Interviewer: The target is a bacterial HEPN domain-containing protein: MKEFAATEWQRALRTLASGSQLVDTDPDSAASRAYYAAFHALTALFALRGQTFSKHSALRGALHRELIKTGQWSADIGRSYDFLIDMRETGDYGGLISVSQNDAGMALAKAESIIEAVKQYCPEFA

The starting minibinder is: MPLSPEEARRFFKRAREQLRRRLRILDFYIEEGSPPAARESKRVIEAALAVLGGSEDEYREIARAAAELFERLD

A model of the two together, with the target as the first chain:
């Protein structure tokens, strides 16, 4: 679990860096990368707690149930993660509405704030 | 090739999902203290969703709205 958590944490950092380079040229992909950066960071956190998930929705549920509803994290973090889910879906599925550069910039900022919250919560990643 | 009724239903279902997702994103921006443009965009999207609300009536309303939009843009 510690090795898996460390691997997921490094994936989060690499994915955030990758997404940051795409904001101007491919905002859809930047937003998708922002989501996955936060997803991998939260996966790492829950892995340190002995929890793994087979579905993205289960991780989202655990975030809200165990960290937001308990008051351990601000509700803003939960809203930020849900915003990232919506951004990833906007970027991945296309159609009438795509991700703008401004959307992608916001998505990366919120992914970074979630990664910072994980770092503060998990001294192992400091 | 014109869309079959089933292709059109799937297209409009996806369109409604995209618009509802954008509404959630705009609500997030409004909560963050974003400019009045986010509220104006929300009103436009709510109006679009109202047009997309039924099945066969959705077809007629969207075709009508699209034609009106193009006429006004010209």
């Amino acid at each position: 679990m510690k090795e898996f958590a460390a691997t997921e944490w490094q994936r989060a950092l690499r994915t955030l860096a990758s997404g940051s380079q795409l904001v101007d040229t491919d905002p859809d992909s930047a937003a998708s990368r922002a989501y996955y950066a936060a997803f991998h960071a939260l996966t790492a956190l829950f892995a340190l707690r002995g929890q793994t998930f087979s579905k993205h929705s289960a991780l989202r549920g655990a975030l809200h149930r165990e960290l937001i509803k308990t008051g351990q994290w601000s509700a803003d973090i939960g809203r930020s993660y849900d915003f990232l889910i919506d951004m990833r879906e906007t970027g991945d599925y296309g159609g009438l509405i795509s991700v703008s550069q401004n959307d992608a910039g916001m998505a990366l900022a919120k992914a970074e704030s979630i990664i910072e919250a994980v770092k503060q919560y998990c001294p192992e990643f400091a | 090739m014109p869309l079959s009724p089933e292709e059109a239903r799937r297209f409009f279902k996806r369109a409604r999902e995209q618009l509802r997702r954008r509404l959630r994103i705009l609500d997030f921006y409004i909560e963050e203290g974003s400019p009045p443009a986010a509220r104006e965009s929300k009103r436009v999207i709510e109006a679009a969703l109202a047009v997309l609300g039924g099945s066969e009536d959705e077809y007629r309303e969207i075709a009508r709205a699209a034609a009106e939009l193009f006429e006004r843009l010209d």

Designer: Every structure and outcome here is predicted, and none comes from measurement.

Interviewer: What does E32→Y do in the binder's first helix?

Designer: It is predicted to impair binding. Glutamate forms a salt bridge with target K110, whereas tyrosine hydrogen-bonds to target D76 and R79. Losing the charge pair probably outweighs those gains, so the starting design remains the parent.

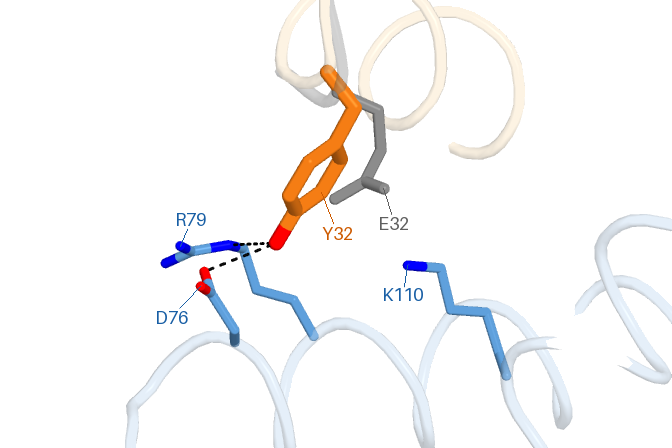
E32→Y near target D76, R79 and K110, with the old side chain gray, the new one orange and target residues blue. In every panel, a dashed line is a polar contact in that particular model; the description keeps to bonds found in a majority of the models.

Interviewer: And Y29→N, on the same helix?

Designer: Predicted binding is severely impaired. Tyrosine lies against target F83 and M106 and hydrogen-bonds to D103. With asparagine, the binder cannot be placed reliably, which suggests that the ring helps anchor it.

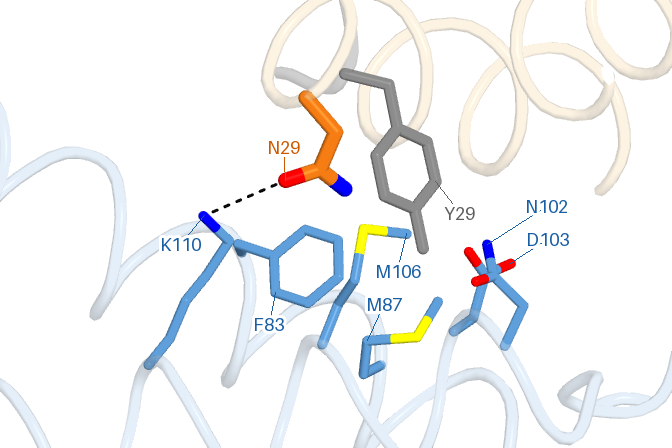
Y29→N near target F83, D103 and M106.

Interviewer: What about shortening the first helix's glutamine with Q18→N?

Designer: Predicted binding is essentially unchanged, and the parent stays. Glutamine hydrogen-bonds to the target backbone at G94 and L96. Asparagine keeps the G94 bond, which may be enough.

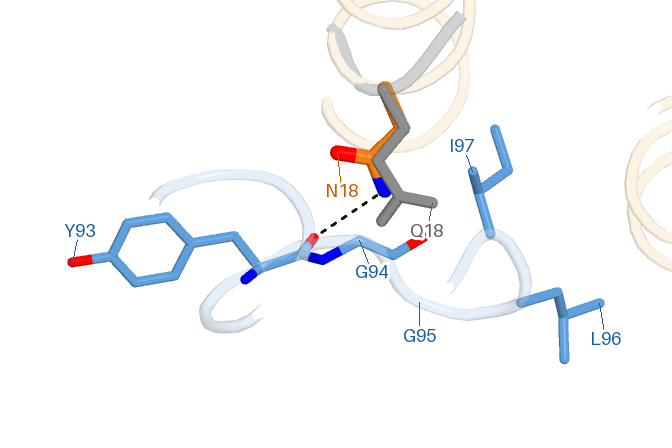
Q18→N beside target G94, G95 and L96.

Interviewer: How does F12→R fare, earlier in that helix?

Designer: It is predicted to improve binding, and this design becomes the parent. Neither side chain touches the target consistently. Binder R60 and A63 gain contact with target L96, so any benefit seems indirect.

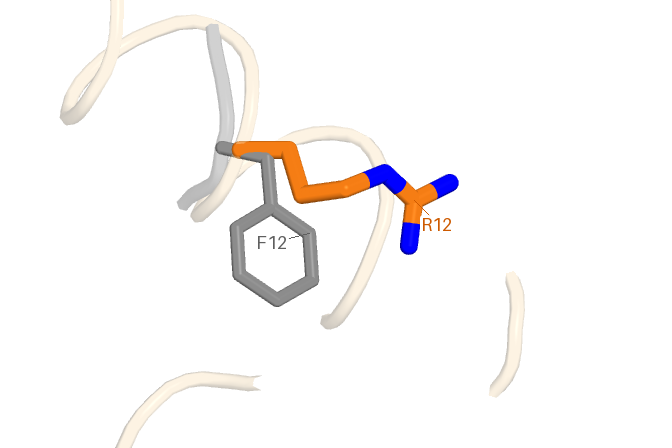
F12→R, with no target residue close enough to draw.

Interviewer: What happens with P36→E in the second helix?

Designer: This replacement improves predicted binding and joins R12 in the parent. Proline has no lasting target contact, and glutamate only grazes target N102. Elsewhere, binder R22 gains a hydrogen bond to the target's S98 backbone, and binder E40 gains one to target S100, despite nearing the like-charged D103. Binder R60 and A63 leave target L96. Removing proline may let the helix settle differently.

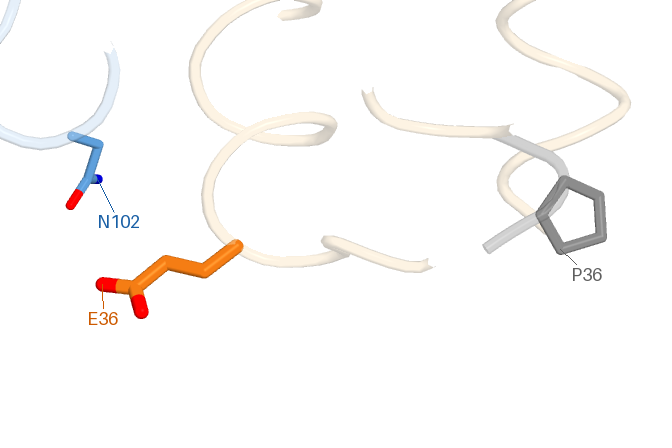
P36→E near target N102, with the old binder laid onto the new pose.

Interviewer: And D74→L, at the binder's tail?

Designer: Binding is predicted to be impaired. Leucine reaches target N102, while aspartate has no stable partner. However, the bonds to target S98 and S100 disappear, as does binder V44's contact with target I97, apparently a poor trade.

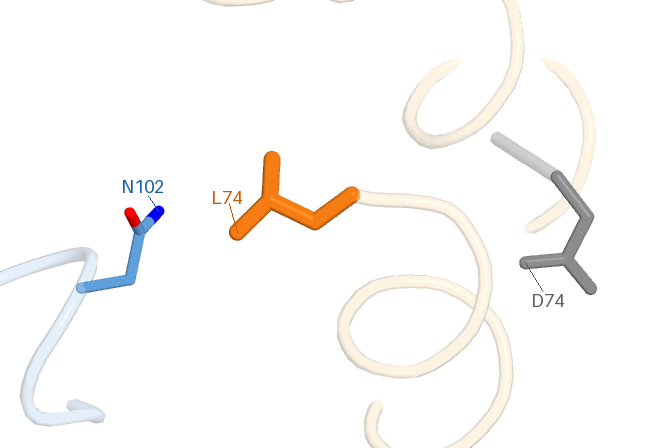
D74→L near target N102, with the old binder laid onto the new pose.

Interviewer: Back in the first helix, what does R21→K do?

Designer: It greatly impairs predicted binding. Arginine rests against target D86, E89 and T90, forming a salt bridge with E89. Lysine keeps the bridge but loses T90, suggesting that arginine's reach and broad tip matter beyond its charge.

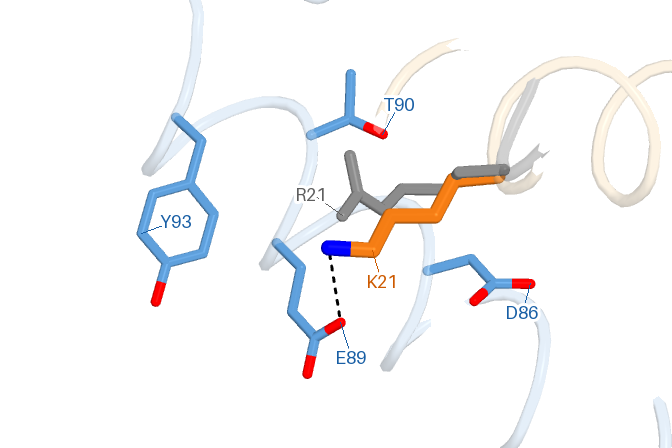
R21→K near target D86, E89 and T90.

Interviewer: And R24→N, a turn along?

Designer: A large impairment in binding is predicted. Arginine's salt bridge with target D86 gives way to a glancing contact, and the bonds to target S98 and S100 are lost. Neutral, short asparagine seems a poor partner for this acid.

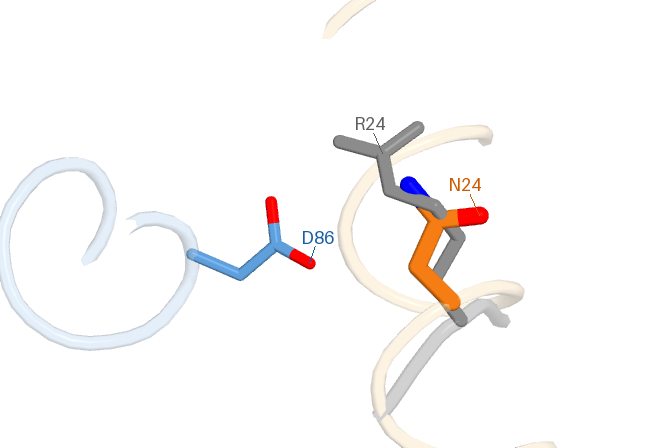
R24→N beside target D86.

Interviewer: How does Q18→N behave in the current parent?

Designer: Predicted binding again stays about level, so Q18 remains. Here glutamine bonds to the target backbone at G94, and asparagine at both Y93 and G94. Binder F28 meanwhile loses contact with target M106.

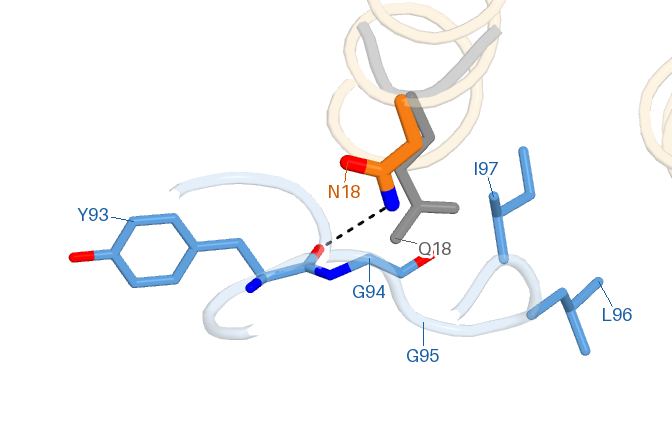
Q18→N beside target Y93 and G94.

Interviewer: What about R21→N?

Designer: It is predicted to impair binding sharply. Asparagine hydrogen-bonds to target T90 and the D86 backbone but gives up the E89 bridge. Binder R24 picks up target E89, apparently without compensating. As with lysine, the inference is that this site suits arginine's shape and charge together.

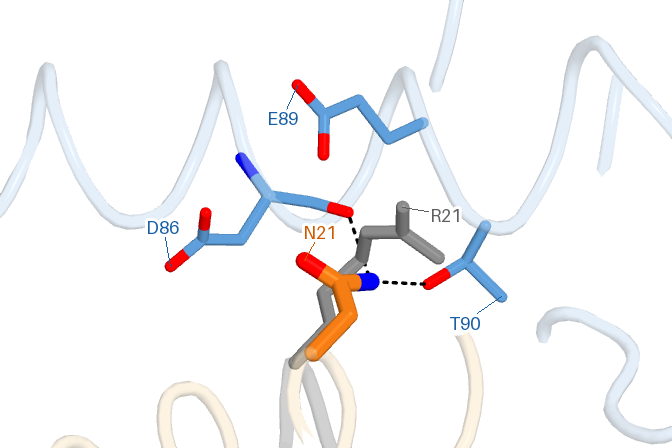
R21→N near target D86, E89 and T90.

Interviewer: What if Q18→E introduces a charge?

Designer: That impairs predicted binding. In place of glutamine's G94 bond, glutamate bonds to the target backbone at G95, L96 and I97, while the binder's bonds to target S98 and S100 vanish. Those losses, or the cost of shielding a charge from water, may outweigh the gains.

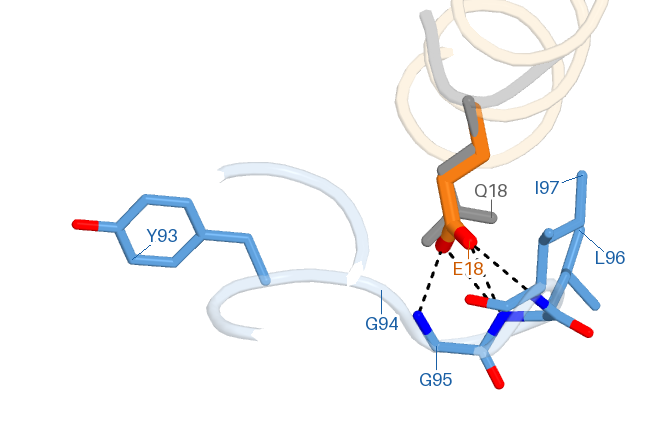
Q18→E beside target G94, G95, L96 and I97.

Interviewer: And R22→S, also in the first helix?

Designer: Predicted binding is heavily impaired. Arginine touches target I97, bonds to the S98 backbone and forms a salt bridge with D103. Serine keeps none of these, and the binder shifts, so the long side chain probably helps fix its position.

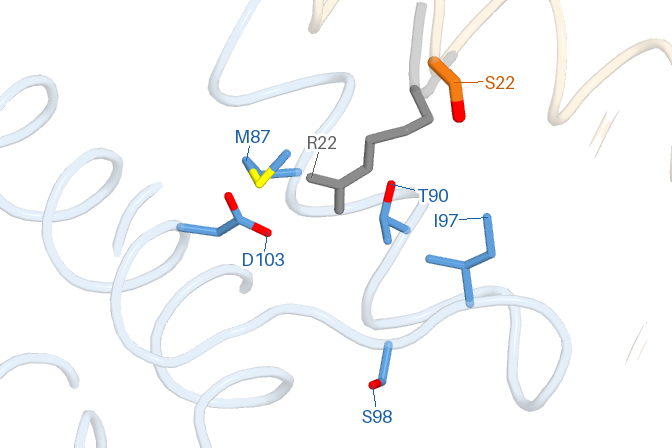
R22→S near target I97, S98 and D103.

Interviewer: What comes of F28→V, further along?

Designer: The prediction is a major impairment of binding. Phenylalanine spans target R79, F83, M106 and K110, but valine reaches only F83. Though hydrophobic, it seems too small to cover this patch.

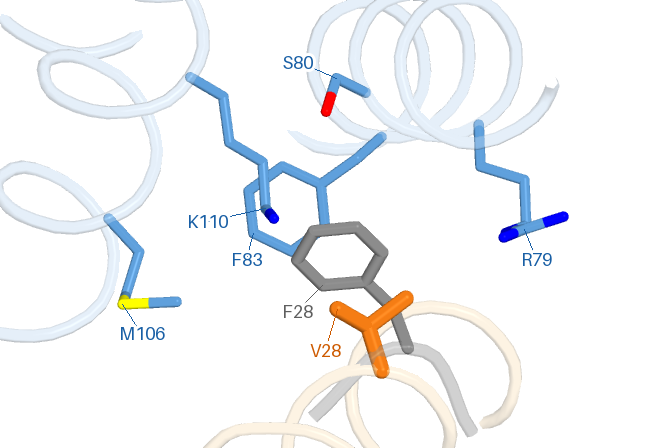
F28→V near target R79, F83, M106 and K110.

Interviewer: How about F11→E, early in that helix?

Designer: It is predicted to impair binding greatly. Neither residue holds a target contact, so local contacts don't explain it. Binder R22 loses its links to target S98 and D103, hinting at an indirect effect.

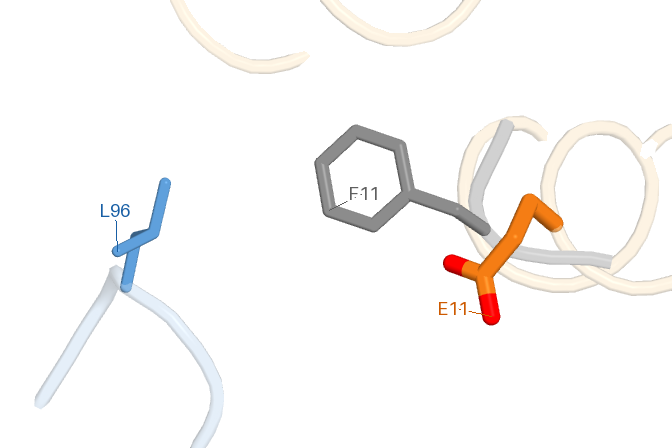
F11→E near target L96.

Interviewer: And L19→H, in the middle of the helix?

Designer: Binding is expected to be severely impaired. Leucine only brushes target I97, yet with histidine no dependable bound arrangement emerges. That light contact explains little, though leucine may support the binder's own fold.

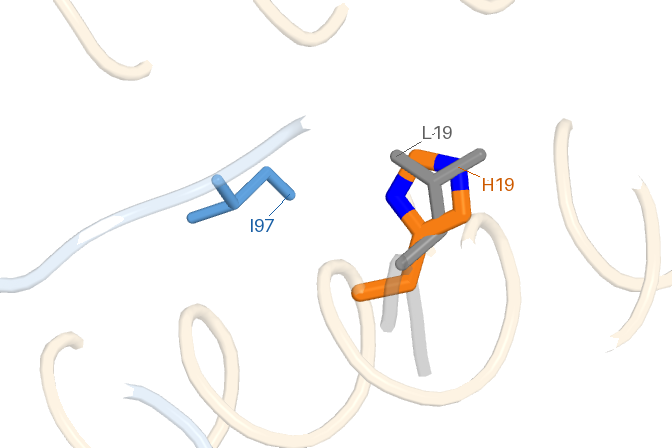
L19→H near target I97, with the variant laid onto the parent's pose.

Interviewer: What does E32→D do?

Designer: It strongly impairs predicted binding. In this parent, glutamate forms salt bridges with target R79 and K110. Aspartate keeps only K110, and binder contacts with target L96, I97 and S100 are lost elsewhere. Together with the tyrosine design, this suggests that both charge and length matter.

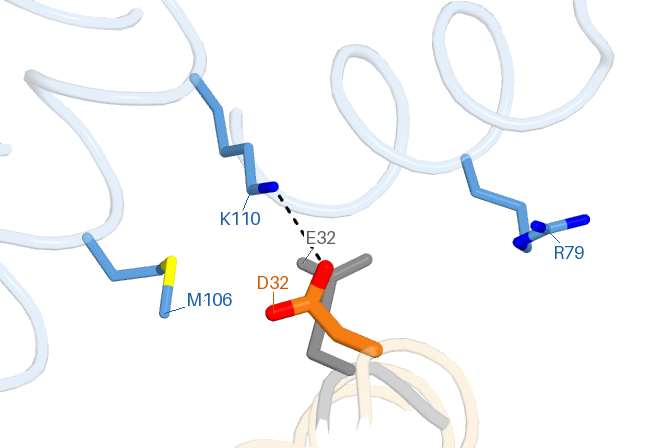
E32→D near target R79, M106 and K110.

Interviewer: Which design is best overall?

Designer: The one carrying F12→R/P36→E, which is predicted to improve binding greatly over the start and has a confidently modelled interface: MPLSPEEARRFRKRAREQLRRRLRILDFYIEEGSPEAARESKRVIEAALAVLGGSEDEYREIARAAAELFERLD

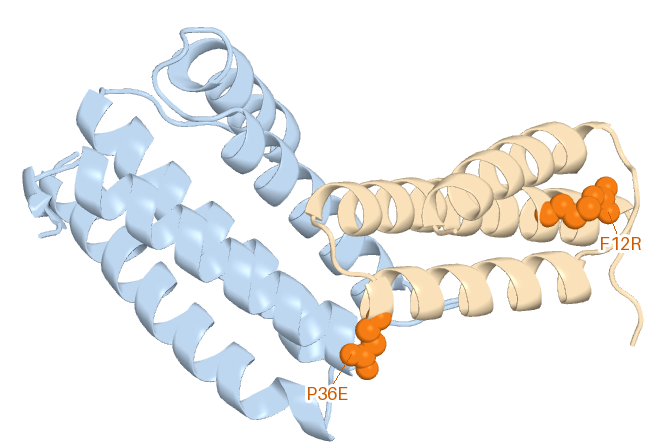
The final complex, with the target pale blue, the binder pale orange and the F12→R/P36→E side chains as orange spheres.

Interviewer: What does this target want from a binder?

Designer: The predictions favor a helix with a hydrophobic center, where binder I25 and the aromatic F28 and Y29 cover target F83, M87 and M106. Long charged side chains surround it: binder R21, R22 and R24 pair with target E89, D103 and D86 respectively, and binder E32 with target R79 and K110. At binder position 18, either neutral amide suits the backbone of the target's loop, while binder V44 and L52 meet its I97 and L96.

Outside the main contacts, the predictions favor R12 and E36 in the binder, with F11, L19 and D74 kept. They disfavor shrinking the aromatic anchors, shortening or neutralizing the salt-bridging side chains, and placing an acid at position 18. Even a replacement that keeps the charge or adds hydrogen bonds can impair predicted binding.